# Side chains at the interface: a minibinder for a Tox-PL domain

The surface we are looking at is built from β-strands and the loops beside them, with aromatic and aliphatic side chains bordered by charged residues and exposed backbone. It belongs to a Tox-PL domain-containing protein from Mycobacteroides, and a 92-residue minibinder covered it with four strands and a loop.

Here is the target: MEAATGKQQVAATPSEIAKYLVDQGPGSHTVVGVDRAGDMAGHWFNAYYDGKKVWAVDGQTNEILGWPPDMDIPGHPVTNWDMGVPKE

And here is the starting binder: QRKTYNVTKLPIFEFKKGSKVVRSYNFHAKDGGNTYVFIIKVDKNGKLLSVRLYKLDPDKDKAEAVGDDLKDKVSLDVSSLSKKTLTITVNQ

The two are predicted to dock like this:
């Protein structure tokens, strides 16, 4: 679920997400979602570029990991990544 | 001993379903040439549940936790967590 942010979620690979943030510059961030195979819930977190490295900032798990984080679950691999971008 | 952070909001809120509803407020800050991230959790009634602080190191795959839960060591008005910027003071 996304708040009314003026943004839309679009499909993007982990590499495309990182490039987008680096192109936006230091301090850039977006909401990233992953979907998983089977009857398994997806997950949402922030991607954040601090000017040196892209990080996954996960407020649910209290983890901040390098990019891309491993979001697979045994038997339920990630099938899709998406990121928030400004609406057209 | 005190340390004051001027923080800027990362705009993701995460809600857990079931018997507990938790909001996560995430903020980033620069200090001394380093980037830090706060992860702050609040229940549905606005009660502060936890405050965690991380130091981002570009040479590592995982951010380094600074201390443990800082909930009892911060000066923080929970009503200000909806703002884009605020000041968080950590007392040790």
């Amino acid at each position: 679920m996304e708040a009314a942010t003026g943004k839309q979620q679009v499909a993007a690979t982990p590499s495309e997400i990182a490039k987008y943030l680096v192109d936006q510059g230091p301090g850039s961030h977006t909401v990233v979602g992953v979907d998983r195979a089977g009857d398994m819930a997806g997950h949402w977190f922030n991607a954040y570029y601090d000017g040196k490295k892209v990080w996954a900032v996960d407020g649910q798990t209290n983890e901040i990991l390098g990019w891309p984080p491993d979001m697979d679950i045994p038997g339920h691999p990630v099938t899709n990544w998406d990121m928030g971008v400004p609406k057209e | 001993q005190r340390k004051t952070y001027n923080v800027t909001k990362l705009p993701i809120f995460e809600f857990k379903k079931g018997s507990k509803v938790v909001r996560s407020y995430n903020f980033h800050a620069k200090d001394g040439g380093n980037t830090y991230v706060f992860i702050i959790k609040v229940d549905k009634n606005g009660k502060l549940l936890s405050v965690r602080l991380y130091k981002l190191d570009p040479d590592k795959d995982k951010a380094e936790a600074v201390g443990d839960d800082l909930k009892d060591k911060v000066s923080l008005d929970v009503s200000s967590l909806s703002k884009k910027t605020l000041t968080i003071t950590v007392n040790q």

All structures and binding changes came from a computational model, and none was measured. Each mutant was made from, and compared with, the best design so far, which I'll call the reference.

## 1. Arg52→Asn

Predicted binding after Arg52→Asn was stronger. On the binder's fourth strand, arginine had rested against target Asn62, which asparagine only grazed. Elsewhere, binder Asp61 gained a salt bridge to target Lys53, and binder Pro58 a backbone hydrogen bond to it. Those gains may have outweighed some lost packing on target Val57 and Ile64. This mutant became the reference.

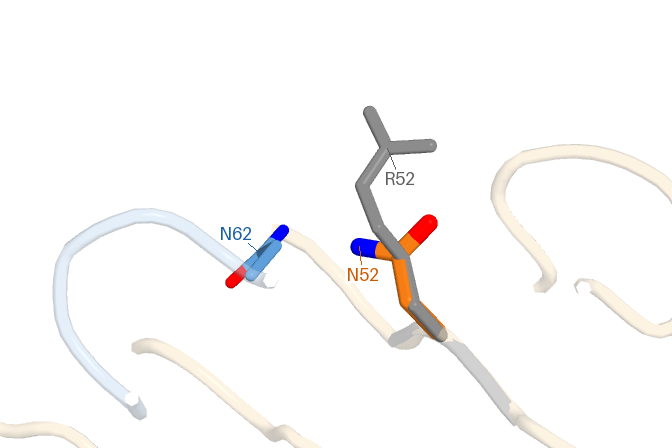
Arg52→Asn beside target Asn62, with the old side chain gray, the new one orange and the target blue. Only one of the repeated predictions is pictured each time, with dashes for its possible hydrogen bonds; the description keeps to bonds found in a majority of the models.

## 2. Leu10→Tyr

In the model, Leu10→Tyr seemed to hurt binding. Both side chains reached from the first strand to target His29 and Tyr48, but neighboring binder Pro11 lost its backbone hydrogen bond to target Asn46. Perhaps the larger ring displaced the strand. Leucine stayed.

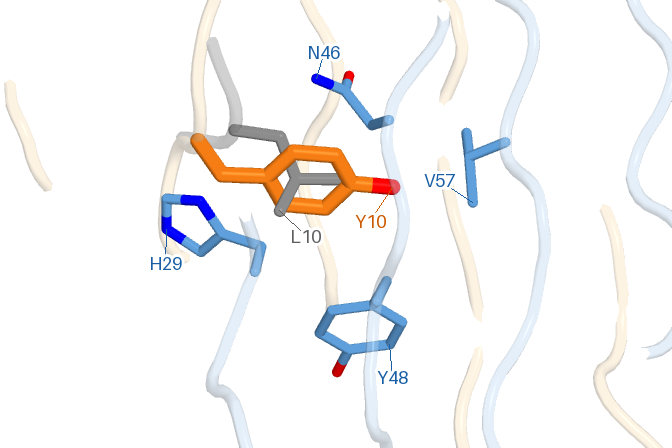
Leu10→Tyr with target His29, Asn46, Tyr48 and Val57.

## 3. Asp61→Val

When Asp61→Val was introduced, the computed verdict was impairment. This loop position kept its backbone hydrogen bond to target Gly66, but uncharged valine gave up the salt bridge to target Lys53. That loss was the likely cost, and the reference kept its aspartate.

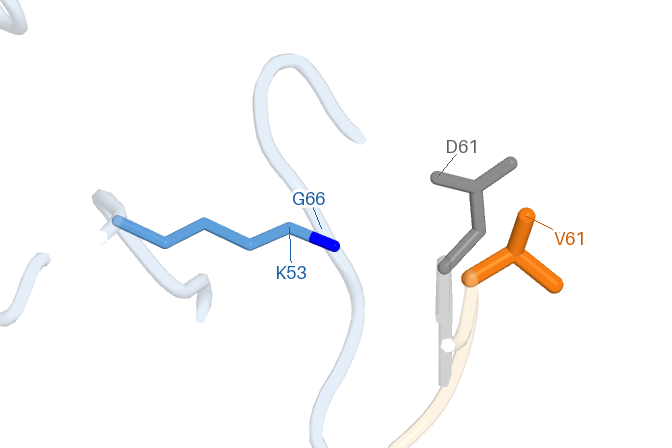
Asp61→Val with target Lys53 and Gly66.

## 4. Ile12→Ser/His28→Val

With Ile12→Ser/His28→Val, the binder was predicted to bind the target more readily. On the first strand, isoleucine had made no lasting contact, and serine just brushed target Met1. On the second, valine kept histidine's packing against target Tyr48 without its hydrogen bond.

Binder Leu10 traded target Tyr48 for Asn46, and binder Asn26 regained target Val57, while binder Lys30 and Thr35 lost contacts. The sheet may have settled into a better fit, though neither mutation could be credited alone. Both were carried forward.

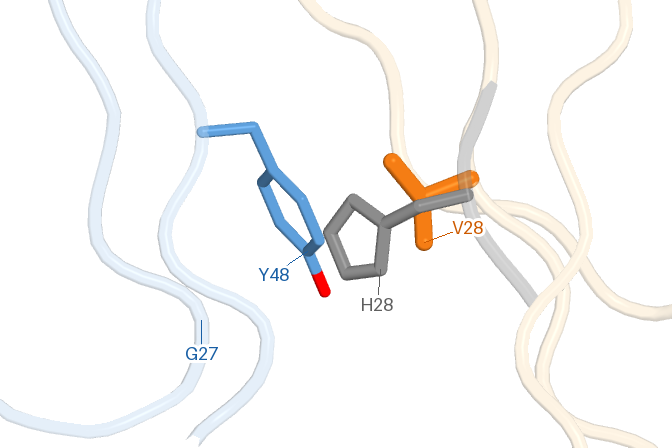
His28→Val with target Gly27 and Tyr48.

## 5. Leu10→Tyr/Lys60→Arg

For Leu10→Tyr/Lys60→Arg, the prediction was a large impairment. Tyrosine stayed against target His29, reached Tyr48 and hydrogen-bonded to the Gly27 backbone, but abandoned Asn46 and Val57. In the binder's loop, arginine preserved the backbone bond to target Lys53. Tyrosine had already hurt an earlier reference, making it a suspect, but arginine's share was unknown. Neither was kept.

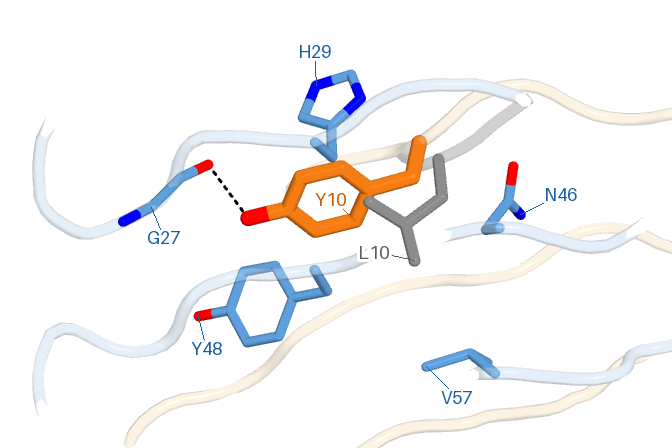
Leu10→Tyr with target Gly27, His29, Asn46, Tyr48 and Val57.

## 6. Lys62→Tyr

Modelled binding after Lys62→Tyr was about the same. The loop lysine had lain against target Leu65, whereas tyrosine skimmed Trp55, Ile64, Leu65 and Gly66. The ring apparently found no snug seat, and the reference stood.

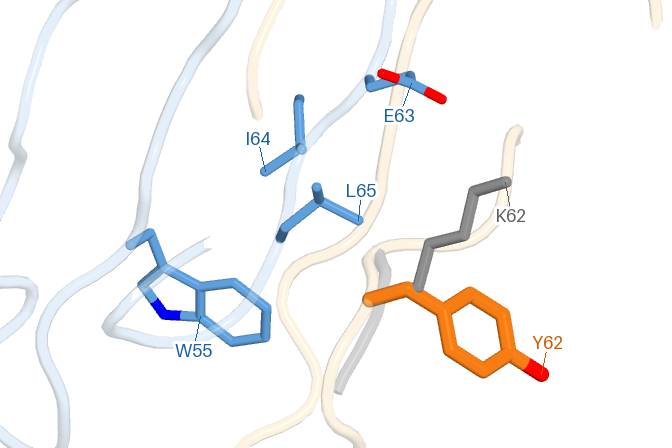
Lys62→Tyr with target Trp55, Glu63, Ile64 and Leu65.

## 7. Phe13→Tyr

Phe13→Tyr seemed to hurt predicted binding. On the first strand, phenylalanine had nestled against target Val31, Trp44, Phe45 and Asn46. Tyrosine held on to Trp44 and Phe45 and hydrogen-bonded to the backbone of target Gly59, while binder Ser24 lost its bond and packing there. Satisfying the added hydroxyl may have pulled the ring out of position. Phenylalanine stayed.

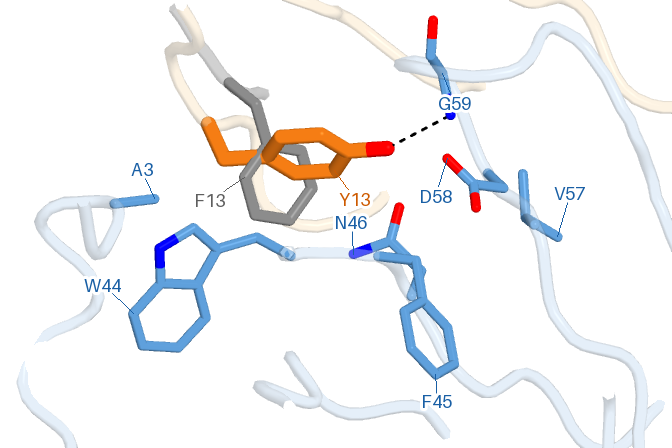
Phe13→Tyr among target residues including Trp44, Phe45, Asn46 and Gly59.

## 8. Phe13→Leu

When Phe13→Leu went in, the computed verdict was essentially no change. Leucine covered target Val31, Trp44 and Phe45, missing only Asn46. Binder Ser24 again lost its bond to target Gly59, so that loss alone hardly explained the tyrosine result. The site seemed to need a nonpolar side chain more than an aromatic one. The reference was unchanged.

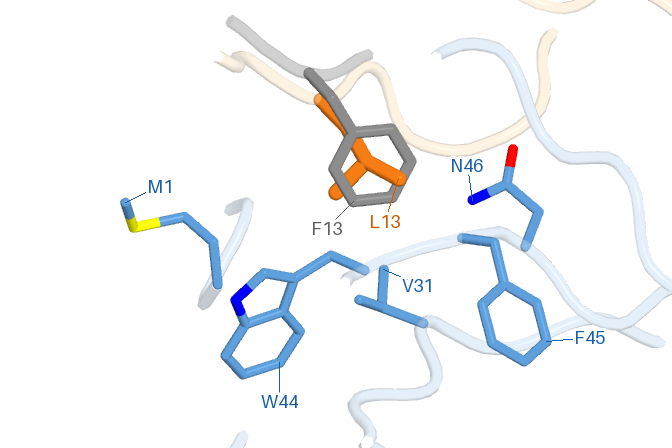
Phe13→Leu with target Met1, Val31, Trp44, Phe45 and Asn46.

## 9. Phe15→Thr

Carrying Phe15→Thr, the binder was expected to bind less readily. This first-strand ring had leaned on target Gln60, which threonine scarcely reached. The shorter side chain probably left useful surface uncovered, and it was not adopted.

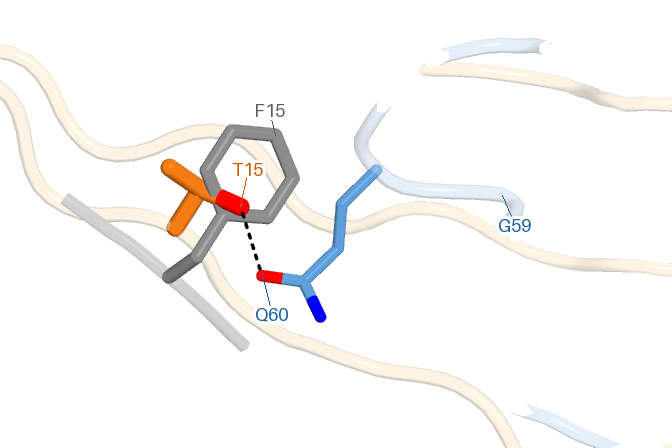
Phe15→Thr with target Gly59 and Gln60.

## 10. Pro58→Trp

Pro58→Trp was a probable wash in the model. The loop proline had touched target Lys52. Tryptophan added packing on target Asp50 and Trp55, a hydrogen bond to Asp50 and a backbone bond to Lys53. However, binder Leu56, Lys60 and Lys62 lost contacts, so gains and losses plausibly cancelled. Proline remained.

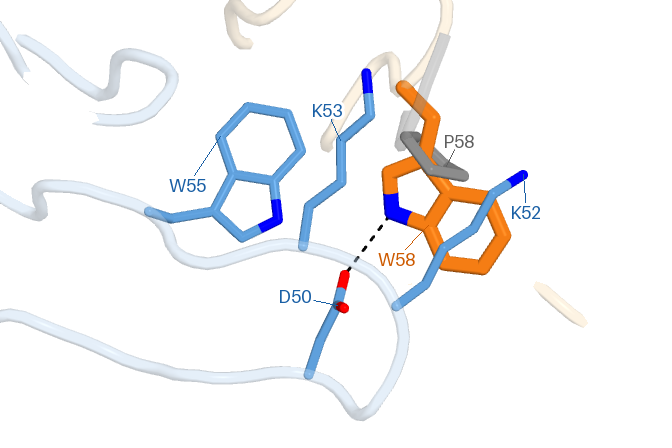
Pro58→Trp with target Asp50, Lys52, Lys53 and Trp55.

## 11. Lys30→Glu/Asp69→Asn

Computed binding after Lys30→Glu/Asp69→Asn was much the same. On the second strand, lysine had only grazed target Tyr48 and Asp50, and glutamate grazed just Tyr48. Binder loop position 69 made no persistent contact either way. Both sites looked too peripheral to matter much, and neither mutation was retained.

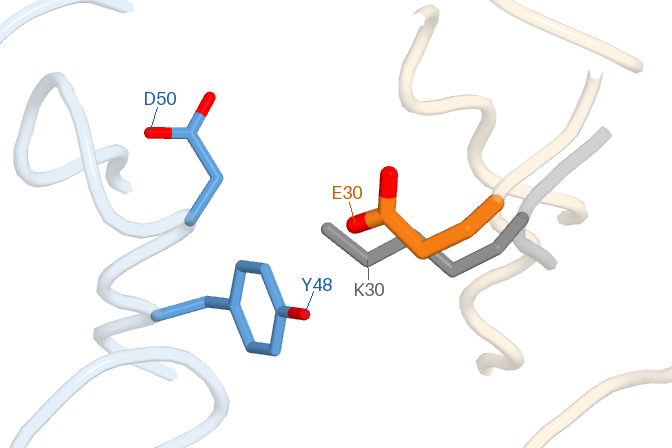
Lys30→Glu with target Tyr48 and Asp50.

## 12. Phe13→Tyr/Lys60→Asp

Phe13→Tyr/Lys60→Asp seemed to hurt modelled binding severely. Tyrosine again left target Val31 and Asn46 and bonded to Gly59, while aspartate kept the backbone bond to target Lys53. Tyrosine alone had cost less against the same reference, so aspartate probably added to the damage, although its contacts did not show why. The reference held.

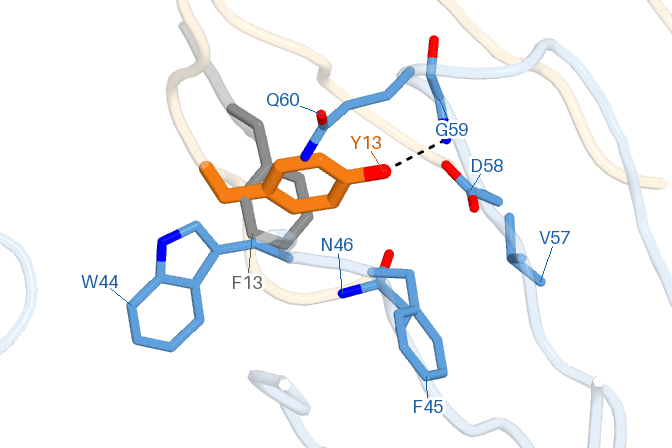
Phe13→Tyr with target residues including Trp44, Phe45, Gly59 and Gln60.

## 13. Pro11→Gly

Once Pro11→Gly was introduced, the predicted verdict was improvement. Glycine gave up proline's packing against target His29, Val31 and Asn46, but kept the backbone hydrogen bond to Asn46. Binder Leu10 gained its own backbone bond to that residue and packing against target Tyr48, and binder Asn26 bonded to the backbone of target Val57. Removing the rigid ring may have let the first strand lie more comfortably on the target. This became the reference.

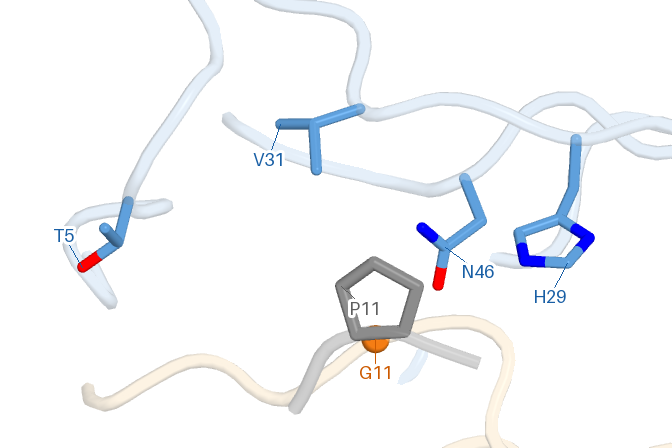
Pro11→Gly with target Thr5, His29, Val31 and Asn46.

## 14. Phe15→His

With Phe15→His, the binder was predicted to bind about as before. Histidine lay against target Gln60 as phenylalanine had. Set beside threonine, this suggested that a ring's reach mattered more here than its hydrophobicity. The reference kept phenylalanine.

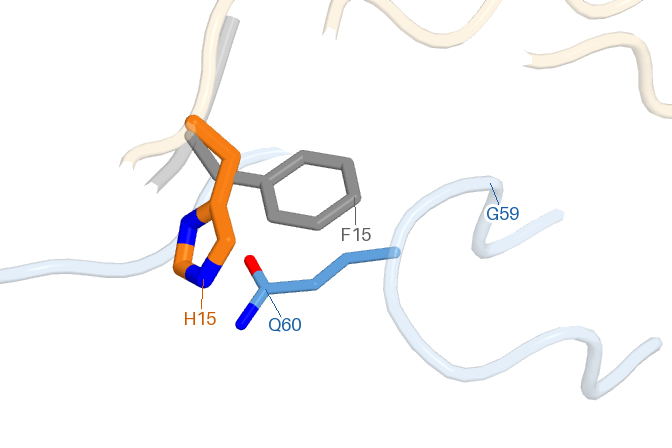
Phe15→His with target Gly59 and Gln60.

## 15. Asn26→Trp/Val28→Trp

For Asn26→Trp/Val28→Trp, the model indicated a severe impairment. On the second strand, asparagine had hydrogen-bonded to target Asn46 and the Val57 backbone, whereas its replacement merely packed against Asn46 and Gly59. Binder Trp28 kept target Tyr48 and added Gly27.

The first strand gained backbone bonds to target His29, but binder Gly11 lost its bond to target Asn46, and binder Phe13 lost target Phe45. Together, the bulky rings probably pushed that strand aside. Both were dropped.

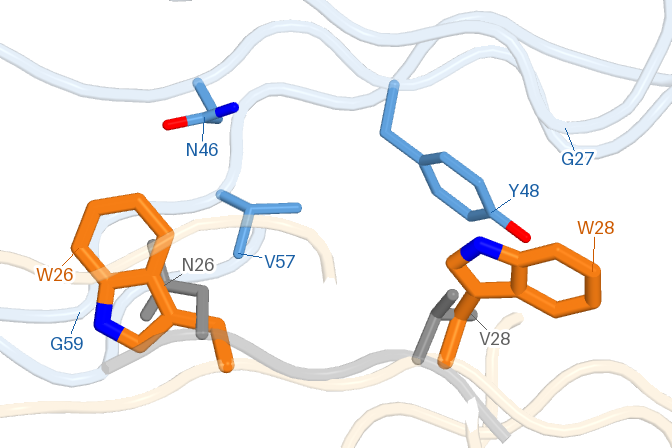
Asn26→Trp/Val28→Trp with target Gly27, Asn46, Tyr48, Val57 and Gly59.

## 16. Lys62→Glu

Expected binding after Lys62→Glu was about the same. Glutamate rested on target Leu65 just as lysine had, suggesting that charge mattered little at this loop position. The reference stayed as it was.

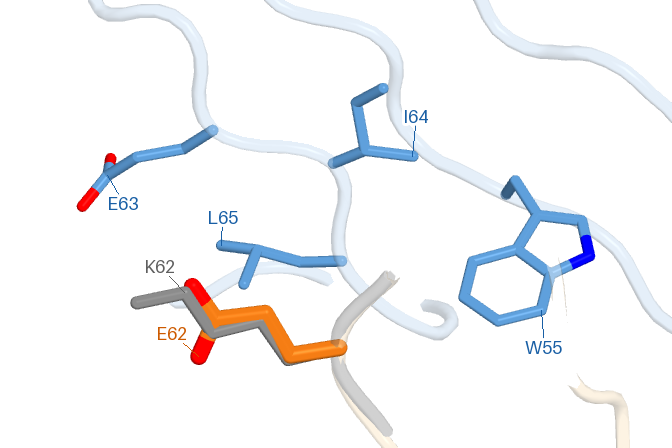
Lys62→Glu with target Trp55, Glu63, Ile64 and Leu65.

## What this target wants from a binder

The best design was mutant 13, carrying Pro11→Gly/Ile12→Ser/His28→Val/Arg52→Asn. It was predicted to bind far better than the start, with a confidently modelled interface.

Here is its sequence: QRKTYNVTKLGSFEFKKGSKVVRSYNFVAKDGGNTYVFIIKVDKNGKLLSVNLYKLDPDKDKAEAVGDDLKDKVSLDVSSLSKKTLTITVNQ

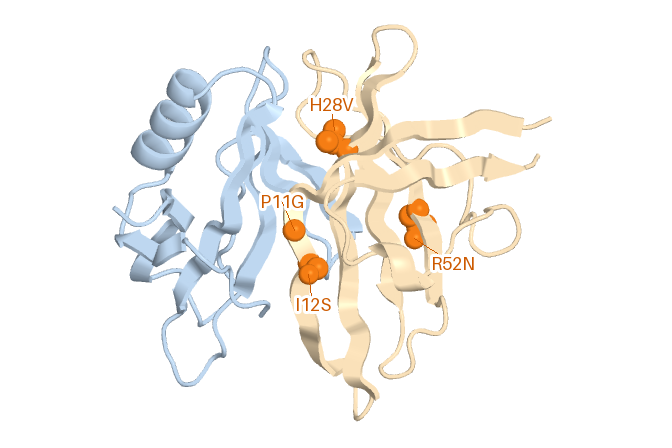
The whole final complex, with the target pale blue, the binder pale orange and the side chains that differ from the start as orange spheres.

On the binder's first strand, the predictions favored leucine at position 10, against target His29, Asn46, Tyr48 and Val57, followed by glycine, with backbone bonds to Asn46. Position 13 suited nonpolar phenylalanine or leucine against target Trp44 and Phe45, and position 15 a ring that reached target Gln60.

Elsewhere in the binder, they favored Ser12 and Val28 as a pair, Asn26 with its hydrogen bonds, asparagine over arginine at 52, and Asp61 opposite target Lys53. Binder Val37, Ile39 and Tyr54 covered target Ile64, and binder Lys41 bonded to target Gly59, Gln60 and Asn62, though these positions were never varied. Binder positions 30, 58, 62 and 69 tolerated the changes tried.

The predictions argued against tyrosine at 10 or 13, threonine at 15, paired tryptophans at 26 and 28, losing the acid at 61, and probably aspartate at 60. Overall, they favored side chains that let the strands settle against this surface, and added bulk brought no gain.